# A nanobody against a helical face of FliT

The nanobody covered a largely helical surface of the flagellar protein FliT, where a hydrophobic patch lay beside an acidic helix end and the loop that followed it.

Target sequence: MNHAPHLYFAWQQLVEKSQLMLRLATEEQWDELIASEMAYVNAVQEIAHLTEEVDPSTTMQEQLRPMLRLILDNESKVKQLLQIRMDELAKLVGQSSVQKSVLSAYGDQGGFVLAPQDNLF

Starting nanobody: EVQLVESGGGLVQAGGSLRLSCAASGFTFSSSKMGWYRQAPGKQRVVVASITSSGSTYYPDSVKGRFTISRDNAKNTVYLQMNSLKPEDTAVYYCAKLEFVNVIQQKHWGQGTQVTVSS

This is the structural model for those sequences.
Amino acid sequence: MNHAPHLYFAWQQLVEKSQLMLRLATEEQWDELIASEMAYVNAVQEIAHLTEEVDPSTTMQEQLRPMLRLILDNESKVKQLLQIRMDELAKLVGQSSVQKSVLSAYGDQGGFVLAPQDNLF
Amino acid sequence: EVQLVESGGGLVQAGGSLRLSCAASGFTFSSSKMGWYRQAPGKQRVVVASITSSGSTYYPDSVKGRFTISRDNAKNTVYLQMNSLKPEDTAVYYCAKLEFVNVIQQKHWGQGTQVTVSS
Repeated sequence: MNHAPHLYFAWQQLVEKSQLMLRLATEEQWDELIASEMAYVNAVQEIAHLTEEVDPSTTMQEQLRPMLRLILDNESKVKQLLQIRMDELAKLVGQSSVQKSVLSAYGDQGGFVLAPQDNLF
Repeated sequence: EVQLVESGGGLVQAGGSLRLSCAASGFTFSSSKMGWYRQAPGKQRVVVASITSSGSTYYPDSVKGRFTISRDNAKNTVYLQMNSLKPEDTAVYYCAKLEFVNVIQQKHWGQGTQVTVSS
């Protein structure tokens, strides 16, 4: 079974979702950013599913690596912006349940699935 | 060093159940994705279940509803509950640690445990 078109499309979807998350964080649309986390996690899970048995070819790997780098760059920026937001909330409210709720939305779900992966770089 | 030791295999009649266990060591188990694969004679090794560090699971259609993967992070152990077993489930079952290295999901294997389902 040839999964190459499906795998490439799944990676494109993950890039687009990472770009959406960066835009939402940059525009301070925090509720929408939190709401987008499940779609992002599902997109990562689709890639993992498509690679459970068969690795991408060397040619496919060369096409996917720039996408992975872009995704990781976007994730890093989103995390930085989110941390700035959390610091601002801490100043206004102190260490309160509001701060823990935002952290719980991203922390207790394991954050972004790609971010904690060892050996990505 | 990653070590995975499977147990619980054996001979069972069709319609029966088995529970496989995989004891893991040499890595941070609670942050690792784990899976069960099987290999029938002359066939390629194929996934039958996987579970992420957060507990999300995957099953192919051939075993969905009959097999259940679970993990116990306190015991560094992953389990496969196999119900309603069929002769076509006969295979060597392998525990795997799964991780992405760039765009490849690498598999680190145990030694396997034989499951034989008699008709």

All structures, and all gains and losses in binding, were computed rather than measured. Residues are numbered sequentially along each chain, without an antibody numbering scheme. Each design was built on, and compared with, the best one so far, called the template.

## CDR3 and the hydrophobic patch

Consider leucine in place of Val101 in CDR3, the binder's third antigen-binding loop. Predicted affinity was sharply lowered. The valine had no steady target contact, and the variant could not be placed reliably on FliT, so contacts did not explain the loss.

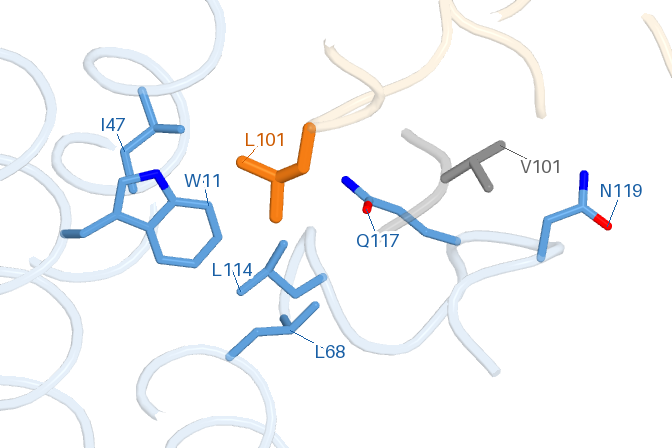
Leucine (orange) in place of Val101 (gray), overlaid on the template pose near target Trp11, Ile47 and Leu68 (blue). The close-ups each come from a single predicted structure, whose polar contacts are dashed; the discussion ignores those that don't recur across predictions.

Introduced together, leucine in place of Phe100 and isoleucine in place of Val103 produced a loss in predicted binding. Phe100 had rested against target Ile47 and Ala48, and Val103 against target Trp11, Gln61, Leu64 and Leu68. Both replacements were hydrophobic, suggesting that shape mattered, although neither could be blamed alone.

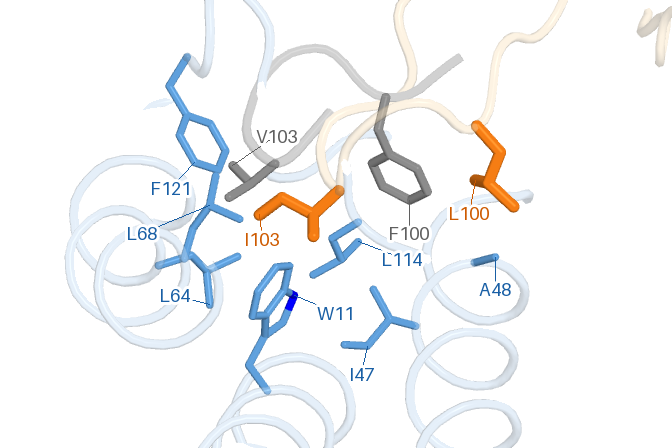
Leucine in place of Phe100 and isoleucine in place of Val103, near target Trp11, Ile47 and Leu68.

When glutamate was introduced in place of Val101, the computed verdict was severe impairment. As with leucine, no lost contact accounted for it; the valine may instead have helped shape the loop.

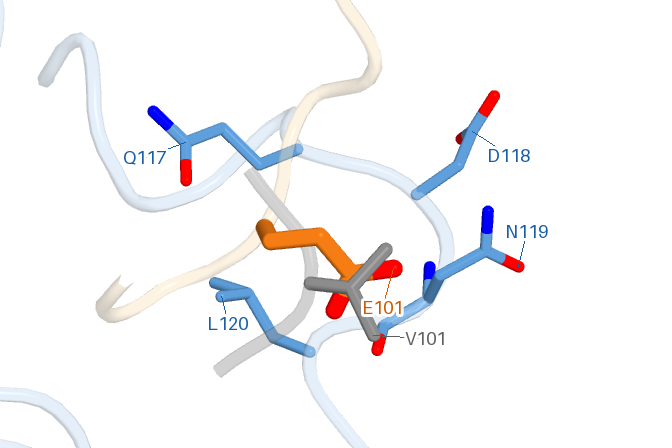
Glutamate in place of Val101, overlaid near target Gln117, Asp118 and Asn119.

## CDR2 and CDR3 along the helix

With arginine in place of Ser50 and valine in place of Ile104, modelled binding was greatly reduced. Ser50 in CDR2 had hydrogen-bonded to target Glu52, while Ile104 had lain against target Asp55, Pro56 and Gln61. Arginine can pair with glutamate but may have been too bulky here, and the shorter valine may have weakened the packing.

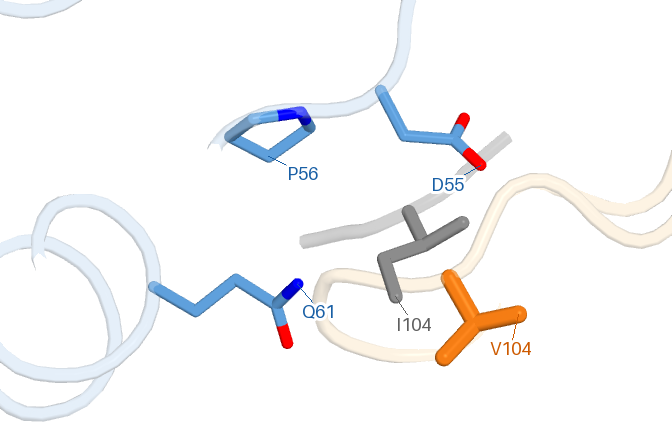
Valine in place of Ile104, overlaid near target Asp55, Pro56 and Gln61.

Given leucine in place of Tyr58 in CDR2, affinity was expected to decrease steeply. The tyrosine had both leaned on target His49 and hydrogen-bonded to it. Leucine has no polar tip and less reach, which plausibly cost it that partner.

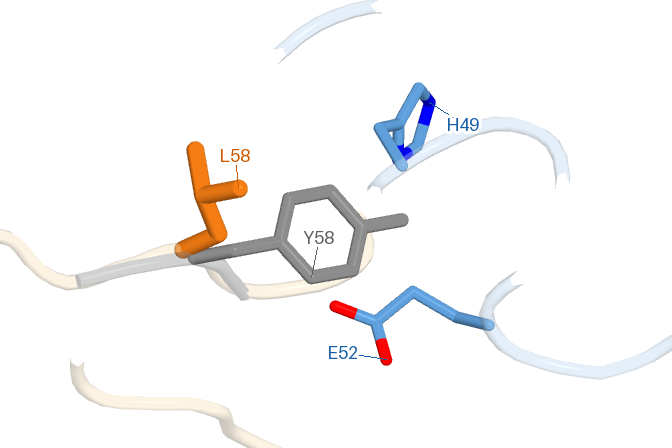
Leucine in place of Tyr58, overlaid near target His49 and Glu52.

The model suggested that histidine in place of Phe100, with leucine in place of Asn102, left affinity far lower than before. Asn102 had only grazed target Leu68 and Leu120. A polar histidine ring may have suited target Ile47 and Ala48 poorly, but the two effects were not separated.

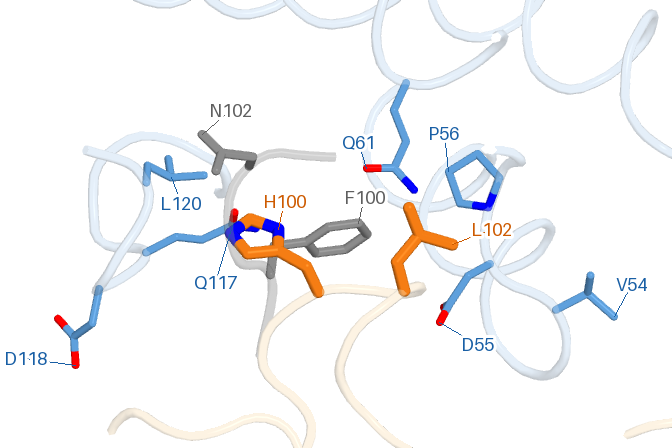
Histidine in place of Phe100 and leucine in place of Asn102, overlaid near target Pro56, Gln61 and Leu120.

Consider next lysine in place of Tyr58 and histidine in place of Phe100. Relative to the template, predicted affinity was much lower. The pair replaced two aromatic contacts along one target helix, at His49 and at Ile47 and Ala48, and no dependable binding pose emerged.

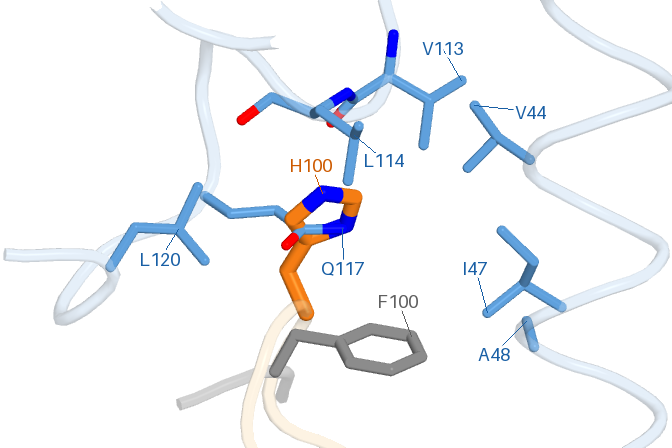
Histidine in place of Phe100, overlaid near target Val44, Ile47 and Ala48.

Introduced into the template, tyrosines in place of Glu99 and Asn102 produced a large loss in computed binding. Glu99 had no lasting target contact and Asn102 only marginal ones, so the contacts offered little explanation. Two large rings may have crowded CDR3.

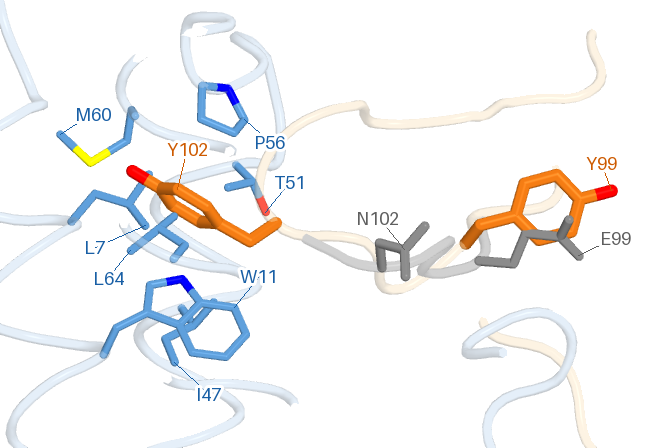
Tyrosines in place of Glu99 and Asn102, overlaid near target Trp11, Ile47 and Thr51.

When proline stood in place of Ser50, the predicted verdict was much weaker binding. Proline lacks the hydroxyl that had bonded to target Glu52, and its ring may also have distorted the binder's backbone.

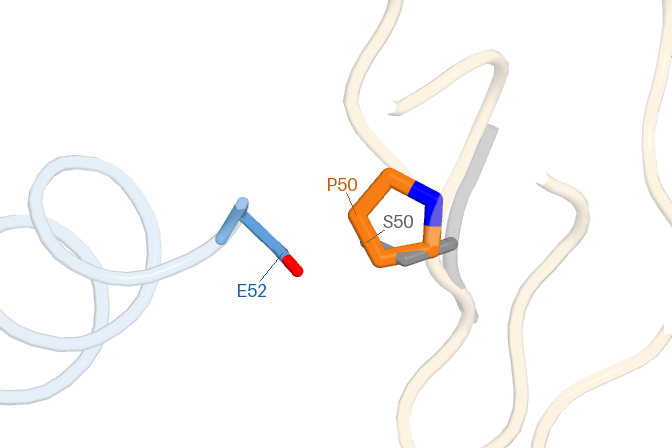
Proline in place of Ser50, overlaid near target Glu52.

## The middle of CDR3

With tyrosine in place of Phe100, binding was predicted to be strongly reduced. This mutation added only a hydroxyl to the ring that had contacted target Ile47 and Ala48. Burying a polar group without a partner is costly, a likely reason for the loss on this nonpolar surface.

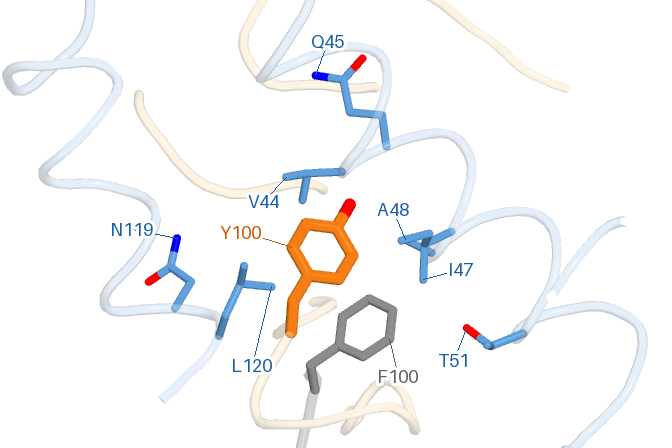
Tyrosine in place of Phe100, near target Val44, Ile47 and Ala48.

Given serine in place of Glu99 and leucine in place of Val103, affinity was expected to fall markedly. One mutation removed a charge with no steady target partner; the other enlarged a side chain facing target Trp11 and Leu68. Without a reliable pose, their contributions remained unclear.

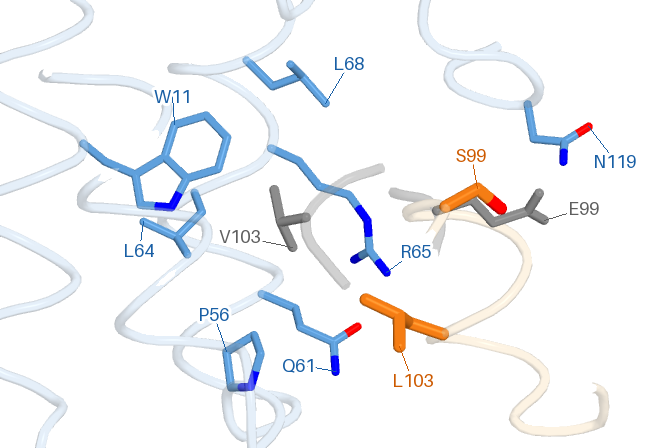
Serine in place of Glu99 and leucine in place of Val103, overlaid near target Trp11, Leu64 and Leu68.

Modelling suggested that tyrosines in place of Lys33 and Phe100 left affinity far below the template's. Lys33 in CDR1 had formed a salt bridge with target Glu52, which tyrosine could not reproduce. The Phe100 mutation had been damaging alone, however, so the cost of losing that bridge was unknown.

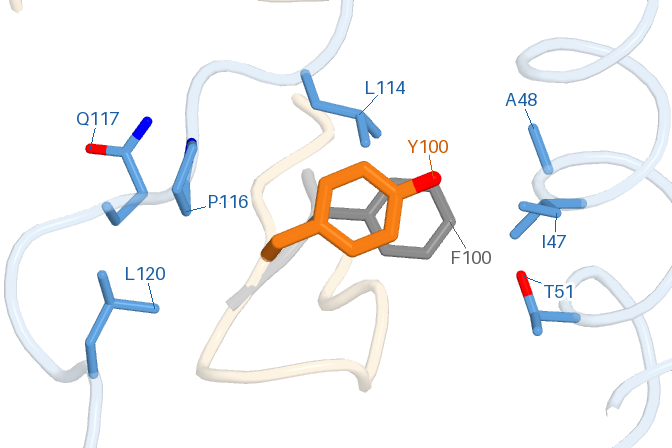
Tyrosine in place of Phe100, near target Ile47, Ala48 and Thr51.

Consider threonine in place of Val101. Predicted affinity dropped steeply, again with no lost contact to explain it. Threonine kept valine's branched shape and leucine had kept its hydrophobicity, so the loop perhaps needed both.

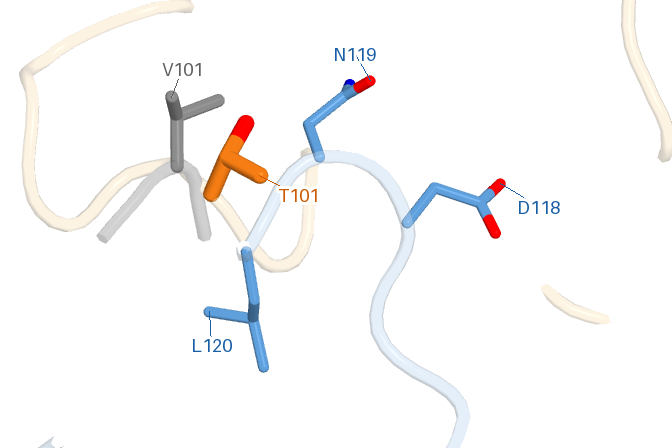
Threonine in place of Val101, overlaid near target Asp118, Asn119 and Leu120.

## Around the acidic end of the helix

Introduced into the template, arginine in place of Tyr58 produced a gain in predicted binding. Arginine retained both the packing and the hydrogen bond with target His49, and its positive charge probably suited the acidic surroundings. Its flat, hydrogen-bonding tip may have stood in for tyrosine as leucine could not; lysine had been tried only alongside another mutation.

The pose also shifted. Binder Val47 gained a backbone-to-backbone hydrogen bond with target Glu53, while binder Leu98 and Phe100 reached target Glu52 and Val44, respectively. Binder Val46, Val47 and Val103 lost their respective packing against target Glu53, Glu52 and Gln61. This design became the template.

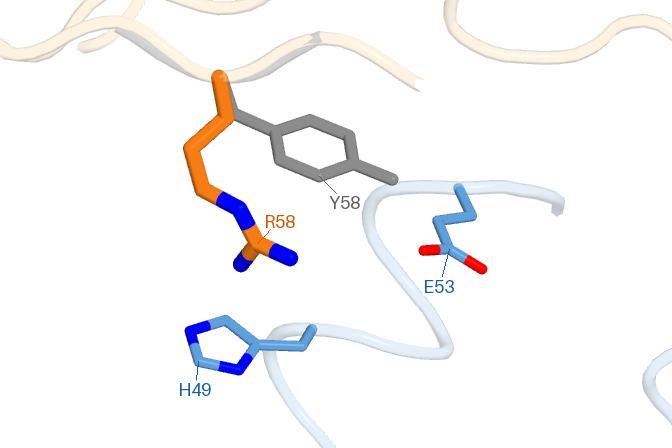
Arginine in place of Tyr58, with the earlier binder overlaid on the new pose, near target His49 and Glu53.

When glycine in place of Asn102 was combined with arginine in place of Lys107, the computed verdict was severe impairment. Lys107 had hydrogen-bonded to the backbone of target Thr51, lain against Glu52 and formed a salt bridge with Asp55. Arginine kept the charge but perhaps not the fit, while glycine may have loosened CDR3.

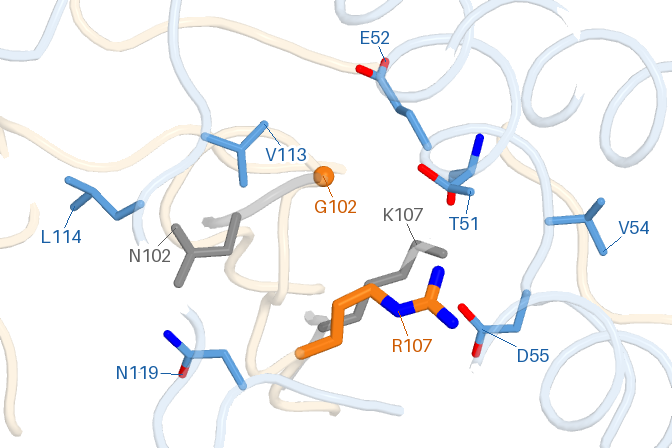
Glycine in place of Asn102 and arginine in place of Lys107, overlaid near target Thr51, Glu52 and Asp55.

With aspartates in place of Lys33 and Asn102, modelled binding was greatly reduced. The first replaced the salt-bridge partner of target Glu52 with a like charge. The second put a charge where asparagine had brushed target Leu68, Leu114 and Ala115, all nonpolar. Either could have contributed.

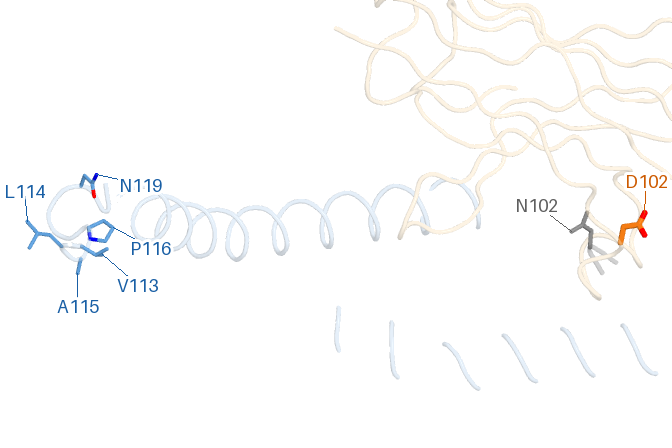
Aspartate in place of Asn102, near target Val113, Leu114 and Ala115.

## The hydrophobic patch and its polar neighbours

Given aspartate in place of Ser31 and leucine in place of Val103, affinity was expected to increase greatly. Binder position 31 had no steady target contact before or after. In the template, Val103 had touched target Trp11, Leu14 and Ile47; leucine kept the first two and exchanged Ile47 for Leu68.

As the pose shifted, binder Arg58 gained a salt bridge with target Glu53, and binder Asn102 and Ile104 settled against target Leu68 and Pro56, respectively. The binder gave up its Val47 backbone bond to Glu53, its Leu98 contact with Glu52 and its Ile104 contact with Leu68. Leucine may have fitted the patch better, but it had also appeared in a much poorer design, with Ser99 and Tyr58, so any benefit seemed to depend on context. Neither mutation was isolated, and both entered the template.

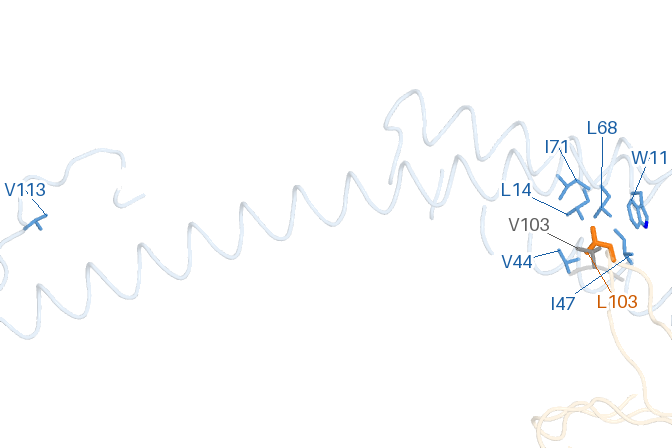
Leucine in place of Val103, near target Trp11, Leu14, Ile47 and Leu68.

The model suggested that glycine in place of Ser50 left affinity far lower than before. Glycine had no side chain to bond with target Glu52. Together with the proline design and the arginine-containing pair, this pointed to a need for a small hydrogen-bond donor.

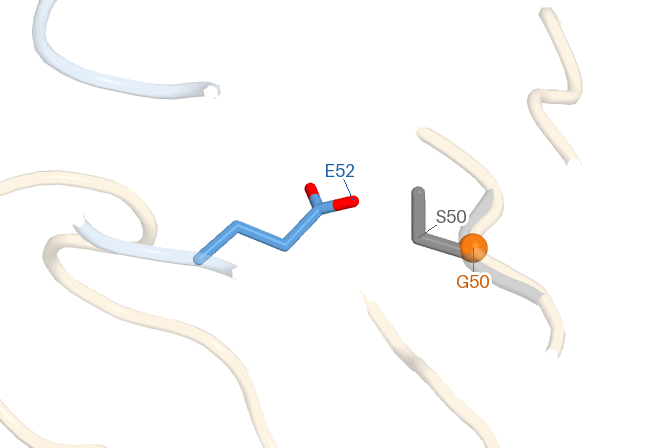
Glycine in place of Ser50, overlaid near target Glu52.

## The whole interface

The best design carried aspartate in place of Ser31, arginine in place of Tyr58 and leucine in place of Val103. Its predicted binding was far better than the starting nanobody's, with moderate confidence in the modelled interface.

Final nanobody: EVQLVESGGGLVQAGGSLRLSCAASGFTFSDSKMGWYRQAPGKQRVVVASITSSGSTRYPDSVKGRFTISRDNAKNTVYLQMNSLKPEDTAVYYCAKLEFVNLIQQKHWGQGTQVTVSS

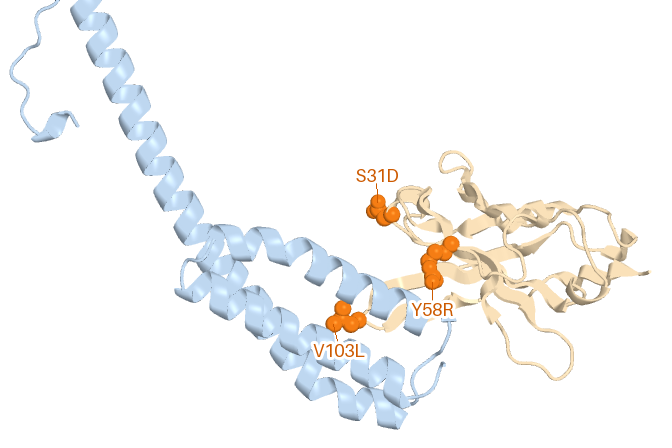
The final complex, with FliT pale blue, the nanobody pale orange and the mutated side chains as orange spheres.

On the acidic side of FliT, the predictions favored positive charges and hydrogen-bond donors. Binder Lys33, Tyr37 and Ser50 surrounded target Glu52, binder Arg58 spanned target His49, Glu52 and Glu53, and binder Gln105 and Lys107 held target Thr51, with the lysine also pairing with Asp55. On the hydrophobic side, they favored nonpolar CDR3 side chains: Phe100 against target Val44, Ile47 and Ala48, Leu103 against target Trp11, Leu14 and Leu68, and Ile104 against target Pro56 and Gln61.

The predictions argued against a polar ring at binder position 100, leucine at 58 and loss of the small hydroxyl side chain at 50. They also favored keeping Val101, which tolerated none of its replacements despite having no steady contact with the target.